# Designing a minibinder against an Intestinibaculum porci acetyltransferase

Target acetyltransferase (possibly one domain of the protein): MRIRLYKRDDLDDIMKLYYNAVHNINAQDYSDDELDVMAPQTADRYHWEASLAKNHTIVAEGDEGLLGFGNIGSTGFLDCLYVDVDHLHEGVAEAMLKHLENYAKAKGNHIINVYSPITAQAFFEKHGYALIEEAISEHKGVRILKYLMEKKF

Starting binder: MREGLSEEERREEERRERLYREVREAVKELRKALEQGEPESEREARRYLVLIRRAYDLVAELDDPELTEEVYALADRLEEKVARYRRRR

Predicted structure:
Amino acid sequence: MRIRLYKRDDLDDIMKLYYNAVHNINAQDYSDDELDVMAPQTADRYHWEASLAKNHTIVAEGDEGLLGFGNIGSTGFLDCLYVDVDHLHEGVAEAMLKHLENYAKAKGNHIINVYSPITAQAFFEKHGYALIEEAISEHKGVRILKYLMEKKF
Amino acid sequence: MREGLSEEERREEERRERLYREVREAVKELRKALEQGEPESEREARRYLVLIRRAYDLVAELDDPELTEEVYALADRLEEKVARYRRRR
């Protein structure tokens, strides 16, 4: 497994990985309607490219393709952390998180925030993130519960 | 005659108008936070981050390039203030 910077050529693989992760992993804690809002079947390629380019975006690369991707913004806001459904429990999320945290610290950030889906709350708690508050967003009349979490260095 | 809209078209128009109101309120909150300046506490820094994230979520549902550009510009400025505060600490 190698962690490297995102490249534009990764975009289609990232979008597929994200869709599959949401609909197969987050399905444990979200209804079909909630999953469809989080990861719609028709993806907006333009907004994906803009979002990934705005942040410090990395991929975890294996022998047969991408194992995961994640990113963090200049404020210390962790936006994405997703693992390929076929490579769960292989330390991929942990390796990416460590990289993103080290990047944020090197940039002078002493605090990282994340809106954790329900599914990932235990993972972030294990890695030193504390629950700050519940966060509810609404898309097309569907309410999505996530947790605003925070790690201080 | 404006009454050619179906029930579904009326519901969609009402949702879009509500969304425009929510985006305008989010823009107002971003501008108010910018006037206040850099956050003076971590609680205030988190409040700024929440305002920014909500504004991004709202404008993503709206196909309005001018409003999207305005939200992004305001959010970028406020993000810079949060980042400066956090680096200082």

All structures and binding outcomes here were computed, and none was measured.

## Step 1: Pro65Arg

The starting binder was the first template, the best design so far on which each change was made. Its Pro65, in helix 3, had no steady contact with the target. With arginine there, predicted binding was stronger, and the change was kept. Arg65 lay against the target's Tyr46, probably because its long side chain could reach a ring that proline could not cover.

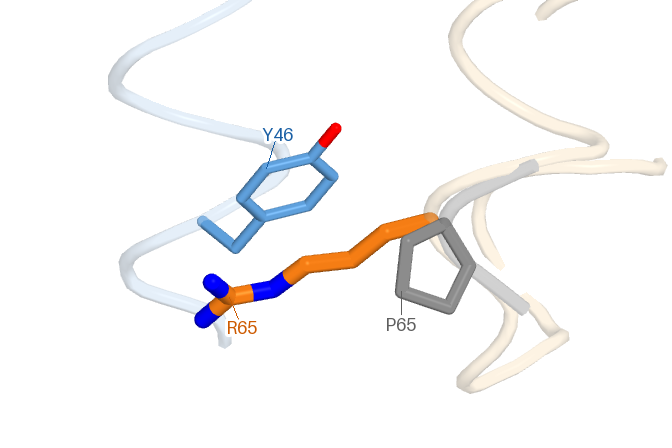
Pro65Arg beside target Tyr46, with the old side chain gray (overlaid on the new pose), the new one orange and target residues blue. Dashes in these pictures mark polar contacts in a single prediction; a bond that most other predictions lack is treated as absent in the text.

## Step 2: Tyr72Met

Tyr72 in the binder's helix 3 rested on the target's Ala50 and Lys54. Methionine was predicted to impair binding severely and was dropped. Met72 touched the same residues, but the backbone of binder Val59 lost its hydrogen bond to target His47. A flexible chain may have supported this region less well than a broad, rigid ring.

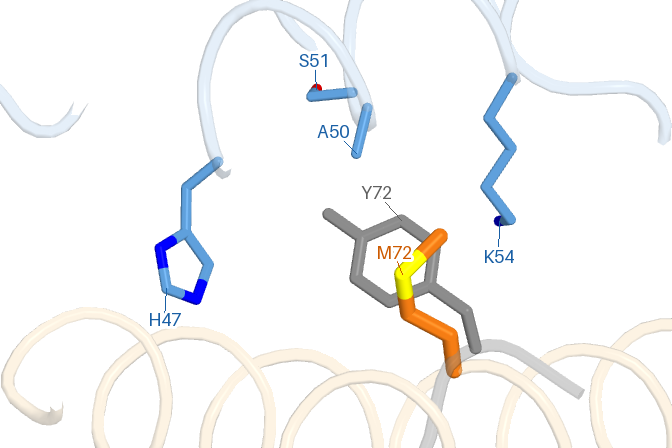
Tyr72Met with target His47, Ala50, Ser51 and Lys54.

## Step 3: Glu69Asp

The binder's Glu69, also in helix 3, only grazed target Tyr46. Shortening it to aspartate left predicted binding about the same, so the template stayed. Asp69 hydrogen-bonded to Tyr46, and binder Thr68 met target His47. The new bond may simply have replaced one to water.

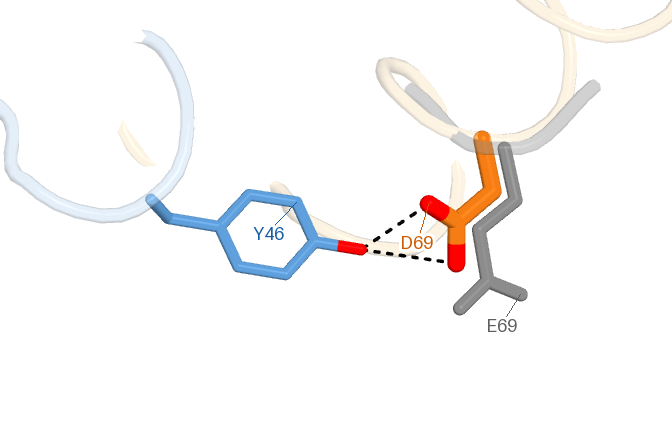
Glu69Asp next to target Tyr46.

## Step 4: Glu61Asp

In binder helix 2, Glu61 hydrogen-bonded to the target's His139. The aspartate variant ranked better and became the template. Asp61 kept the bond and also packed against His139. Elsewhere, binder Arg53 reached target Phe77, and the backbone of binder Arg89 bonded to target His110, so the benefit may have come from a small shift in seating.

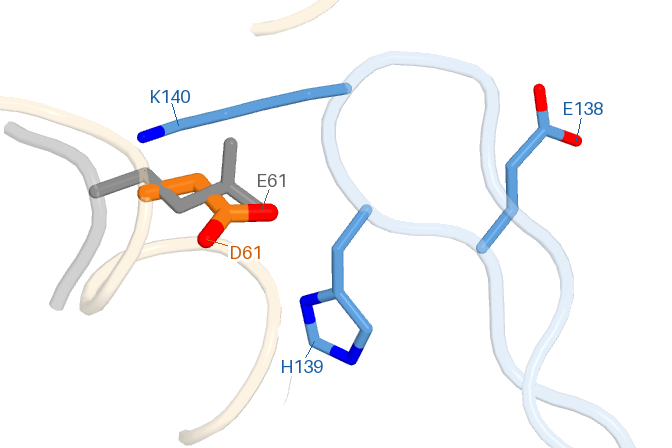
Glu61Asp with target Glu138, His139 and Lys140.

## Step 5: Arg53Gln/Arg89Gln

Arg53 in binder helix 2 lay on the target's Phe77 and Tyr115 and formed a salt bridge with its Asp79, while the binder's terminal Arg89 made the backbone bond to His110. Together, the glutamines were expected to help, and both were carried forward. Gln53 kept the aromatic contacts without the salt bridge, and Gln89 hardly reached His110. A neutral side chain may have suited the rings better, but neither change was tested alone.

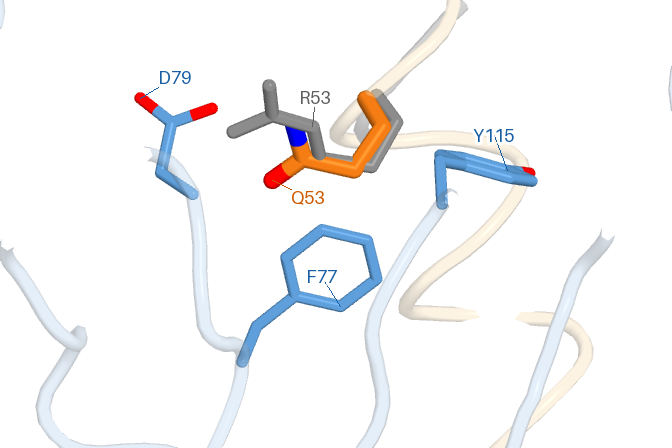
Arg53Gln with target Phe77, Asp79 and Tyr115.

## Step 6: Leu49Phe/Leu62Phe

Leu49 in binder helix 2 sat against target Thr75 and Phe77, and Leu62, in the following loop, brushed target His47. Predicted binding was weaker with the phenylalanines, which were discarded. Phe49 left Thr75 to lie on target Phe77, Asn113 and Tyr115, while Phe62 found no steady partner. Binder Tyr56, Asp57 and Val59 all lost contacts, suggesting that added bulk had displaced helix 2.

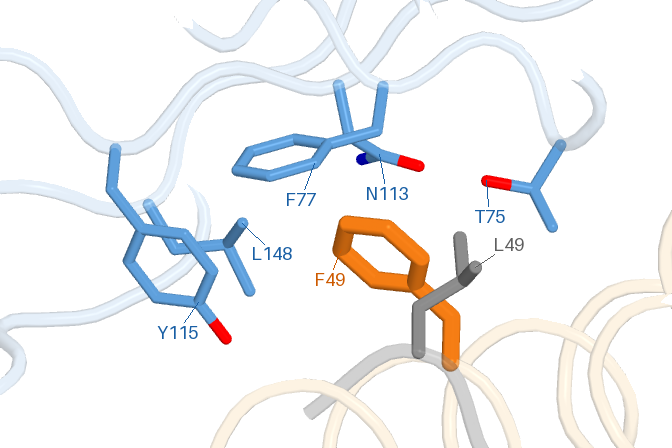
Leu49Phe among target Thr75, Phe77, Asn113, Tyr115 and Leu148.

## Step 7: Asp57Val/Glu69Arg

Asp57 in binder helix 2 leaned on target His139, and binder Glu69 skimmed target Tyr46. This pair ranked far worse and was not kept. Val57 and Arg69 touched much the same places, so the contacts did not explain the drop. Removing two acids while adding a positive charge may have mattered.

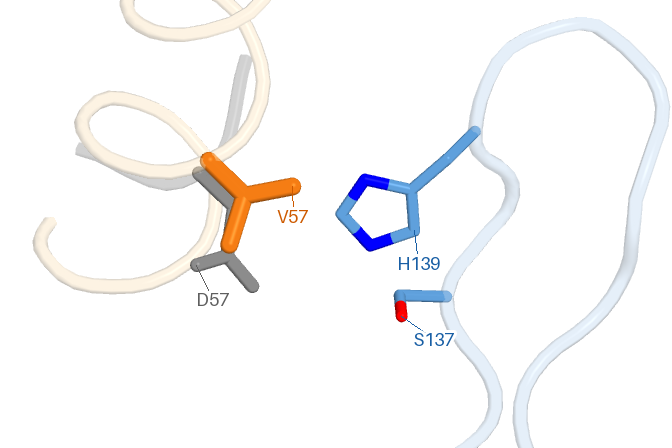
Asp57Val near target Ser137 and His139.

## Step 8: Asp61Gln

The template's Asp61 hydrogen-bonded to target His139. Glutamine was predicted to be harmless but offered no gain, so aspartate remained. Gln61 packed on the histidine without the bond, suggesting that neither that bond nor a negative charge was essential.

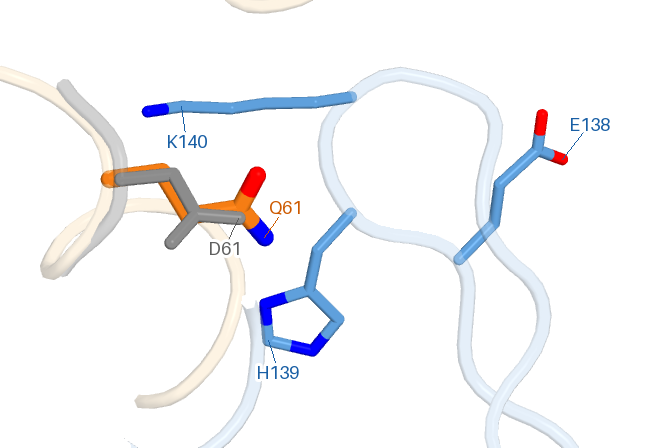
Asp61Gln with target Glu138, His139 and Lys140.

## Step 9: Asp61Glu/Arg65Pro

Binder Asp61, bonded to target His139, and Arg65, lying on target Tyr46, both reverted to their starting residues. The reversal was expected to hurt and was rejected. Glu61 still bonded to His139, but Pro65 scarcely touched Tyr46. Losing that packing plausibly contributed, and the result agreed with steps 1 and 4.

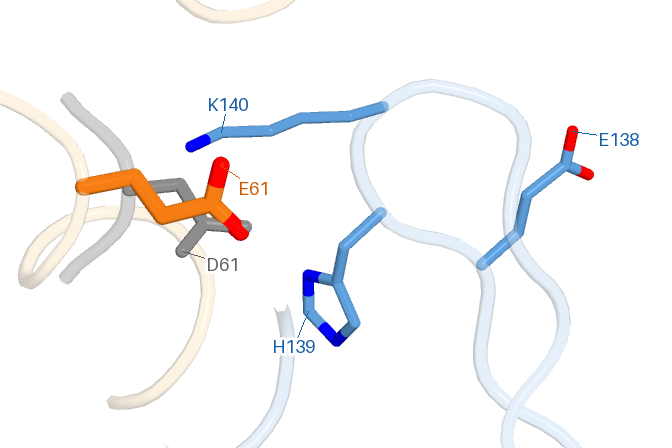
Asp61Glu with target Glu138, His139 and Lys140.

## Step 10: Leu49Tyr/Tyr72Asp

Binder Leu49 contacted target Thr75 and Phe77, while binder Tyr72 covered target Ala50 and Lys54. Predicted binding was far weaker after these changes, and the template was retained. The complex could not be modelled with confidence, leaving the new contacts unknown. Either crowding at position 49 or trading the ring at 72 for a small acid could have been responsible.

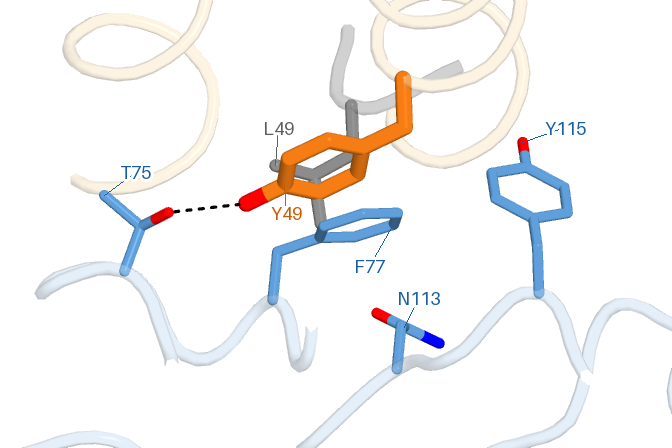
Leu49Tyr with target Thr75, Phe77, Asn113 and Tyr115.

## Step 11: Arg46Leu/Leu49Ile

Arg46 in binder helix 2 lay across the target's Ile132 and Leu148 and paired with its Glu150. One turn along, Leu49 touched Thr75 and Phe77. The double change was predicted to improve binding and gave the next template. Both positions kept their packing partners, the salt bridge disappeared, and binder Ala83 met target Ser74. Leucine plausibly matched the nonpolar patch better than arginine, although Ile49 may have shared the credit.

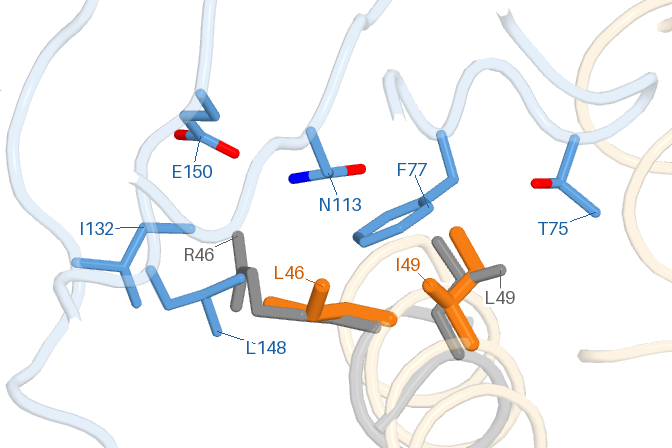
Arg46Leu/Leu49Ile with target Thr75, Phe77, Asn113, Ile132, Leu148 and Glu150.

## Step 12: Arg15Lys/Ala83Val

Arg15 in binder helix 1 had no lasting target contact, and Ala83 in helix 3 touched target Ser74. The variant ranked about level with the template and was set aside. Lys15 remained unengaged, Val83 added target Thr75, and binder Arg87 hydrogen-bonded to target Asn109 and the backbones of Ser74 and Lys107. These polar bonds may have been too exposed to add much.

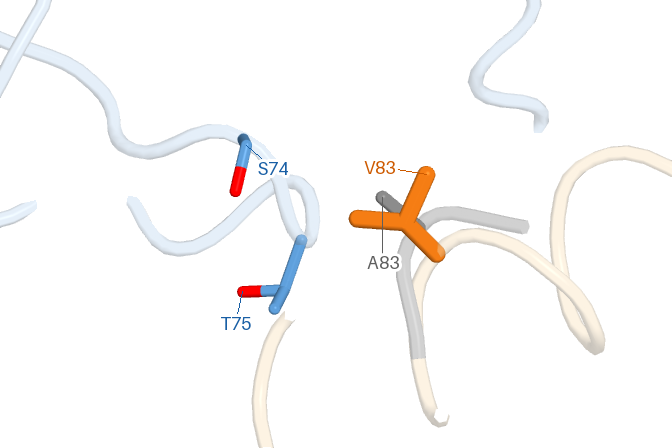
Ala83Val beside target Ser74 and Thr75.

## Step 13: Tyr72Leu/Ala83Ile

The binder's Tyr72 lay over target Ala50 and Lys54, and its Ala83 against Ser74. The substitutions were predicted to be harmful and were not adopted. Ile83 reached Thr75 as valine had, but Leu72 made no steady contact. Binder Tyr56 also lost target Lys54, and Val59 and Ala60 lost target His47. Given step 2, removal of the tyrosine was the likelier cause.

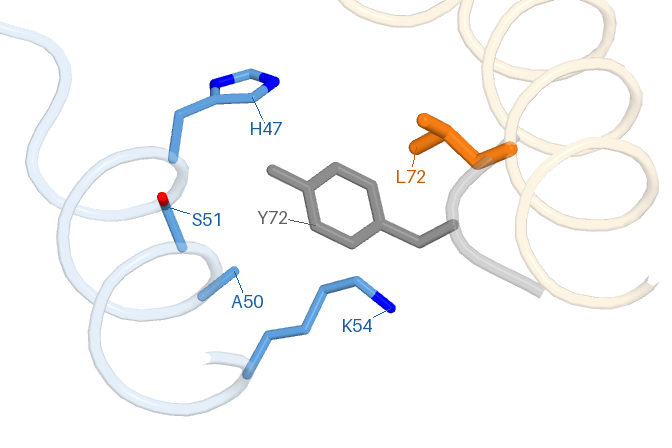
Tyr72Leu with target His47, Ala50, Ser51 and Lys54.

## Step 14: Gln53Met/Asp57Ser

Binder Gln53 rested on target Phe77 and Tyr115, while Asp57 both packed on and hydrogen-bonded to target His139. Predicted binding barely moved, and the template stood. Met53 covered the same rings and Ser57 kept the bond, apparently making them adequate substitutes. Binder Ala60 and Thr68 lost their contacts, while Tyr72 and Arg87 gained new ones.

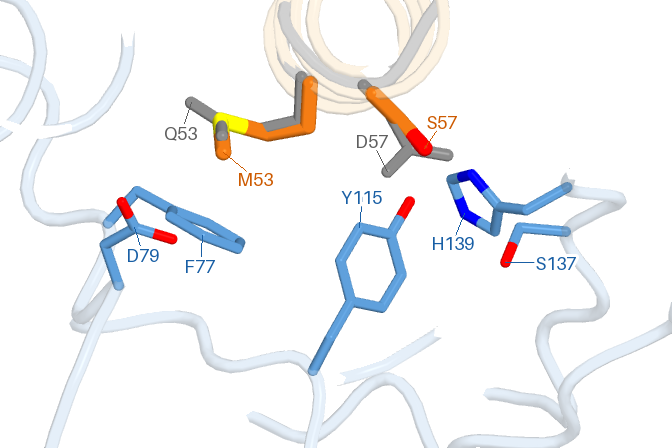
Gln53Met/Asp57Ser with target Phe77, Asp79, Tyr115, Ser137 and His139.

## Step 15: Val59Ala

Val59 in binder helix 2 hydrogen-bonded to target His47 through its backbone. Alanine was expected neither to help nor to hurt, so valine stayed. Ala59 lost the bond, and several other binder contacts lapsed. However, binder Tyr72 now bonded to His47 and packed on target Tyr46, which may have compensated.

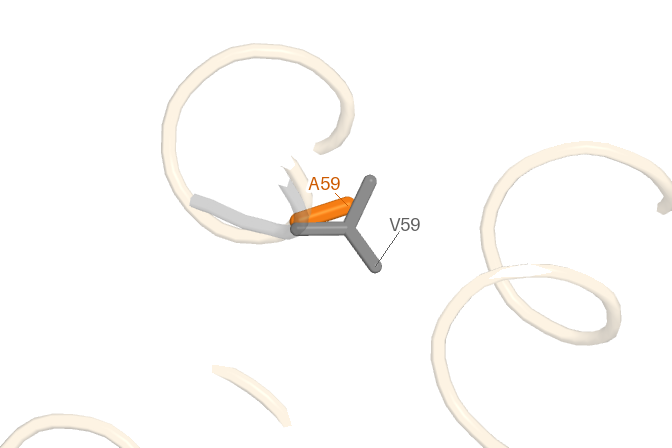
Val59Ala, with no target residue near enough to be drawn.

## Step 16: Glu69Asp/Arg86Asp

Binder Glu69 lightly touched target Tyr46. Arg86, late in helix 3, packed on target Ile111 and hydrogen-bonded to Asn113 and the backbones of Thr75 and Ile111. The aspartate pair ranked about the same and was not taken forward. Asp69 again bonded to Tyr46, Asp86 switched to target Asn109 and His110, and binder Glu42 formed a salt bridge with target Lys152. The arginine's network therefore seemed replaceable.

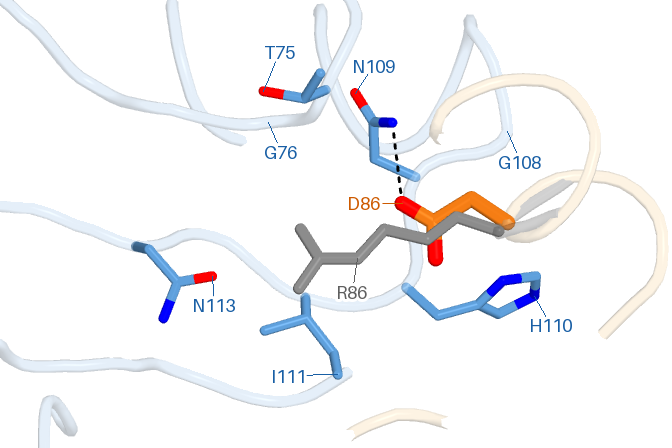
Arg86Asp with target Thr75, Gly76, Gly108, Asn109, His110, Ile111 and Asn113.

## Step 17: Asp57Thr/Arg65Glu

Binder Asp57 engaged target His139, and binder Arg65 lay along target Tyr46. These changes were predicted to be neutral, leaving the template as it was. Thr57 had no steady contact, while Glu65 still packed on Tyr46. Reach therefore seemed to matter more than charge at position 65.

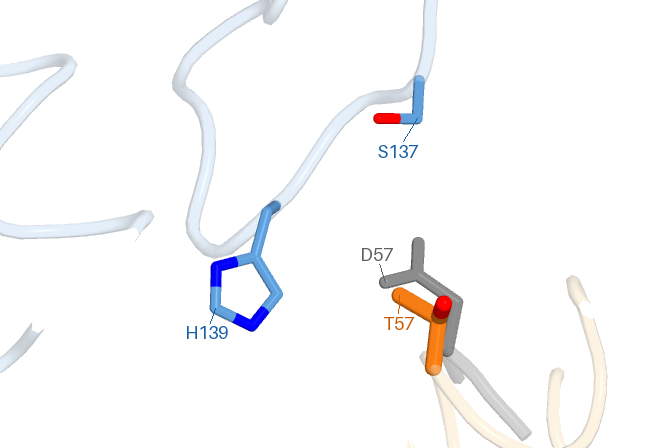
Asp57Thr near target Ser137 and His139.

## The final design

The best design came from step 11 and carried Arg46Leu/Leu49Ile/Arg53Gln/Glu61Asp/Pro65Arg/Arg89Gln. Its predicted binding was far stronger than that of the starting binder, and its interface was modelled with confidence.

Final binder: MREGLSEEERREEERRERLYREVREAVKELRKALEQGEPESEREALRYIVLIQRAYDLVADLDDRELTEEVYALADRLEEKVARYRRRQ

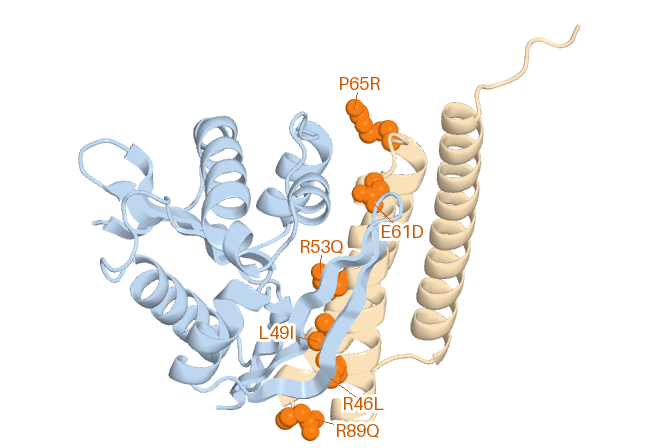
The final complex, with the target pale blue, the binder pale orange and side chains that differ from the start as orange spheres.

## What this target wants from a binder

The predictions favored close packing by binder helices 2 and 3. Along helix 2, they preferred the combination of Leu46 on target Ile132 and Leu148 with Ile49 on target Thr75 and Phe77. Uncharged glutamine or methionine at position 53 suited the target's Phe77 and Tyr115, and aspartate or glutamine at 61 suited its His139.

On helix 3, they favored tyrosine at 72 over target Ala50 and Lys54, and a long side chain at 65, apparently of either charge, against target Tyr46. Binder Glu79 paired with Lys54 in both the starting and final designs but was never varied. Positions 59, 83 and 86 tolerated the changes tried in steps 12, 15 and 16.

The clearest thing to avoid was replacing Tyr72, since every variant lacking it ranked worse. Aromatic residues at 49 and the Asp57Val/Glu69Arg pair were also disfavored, although those changes were never isolated. Polar contacts were a poor guide to predicted binding: extra hydrogen bonds often brought no gain, and the salt bridges to target Asp79 and Glu150 were both lost in steps that ranked better.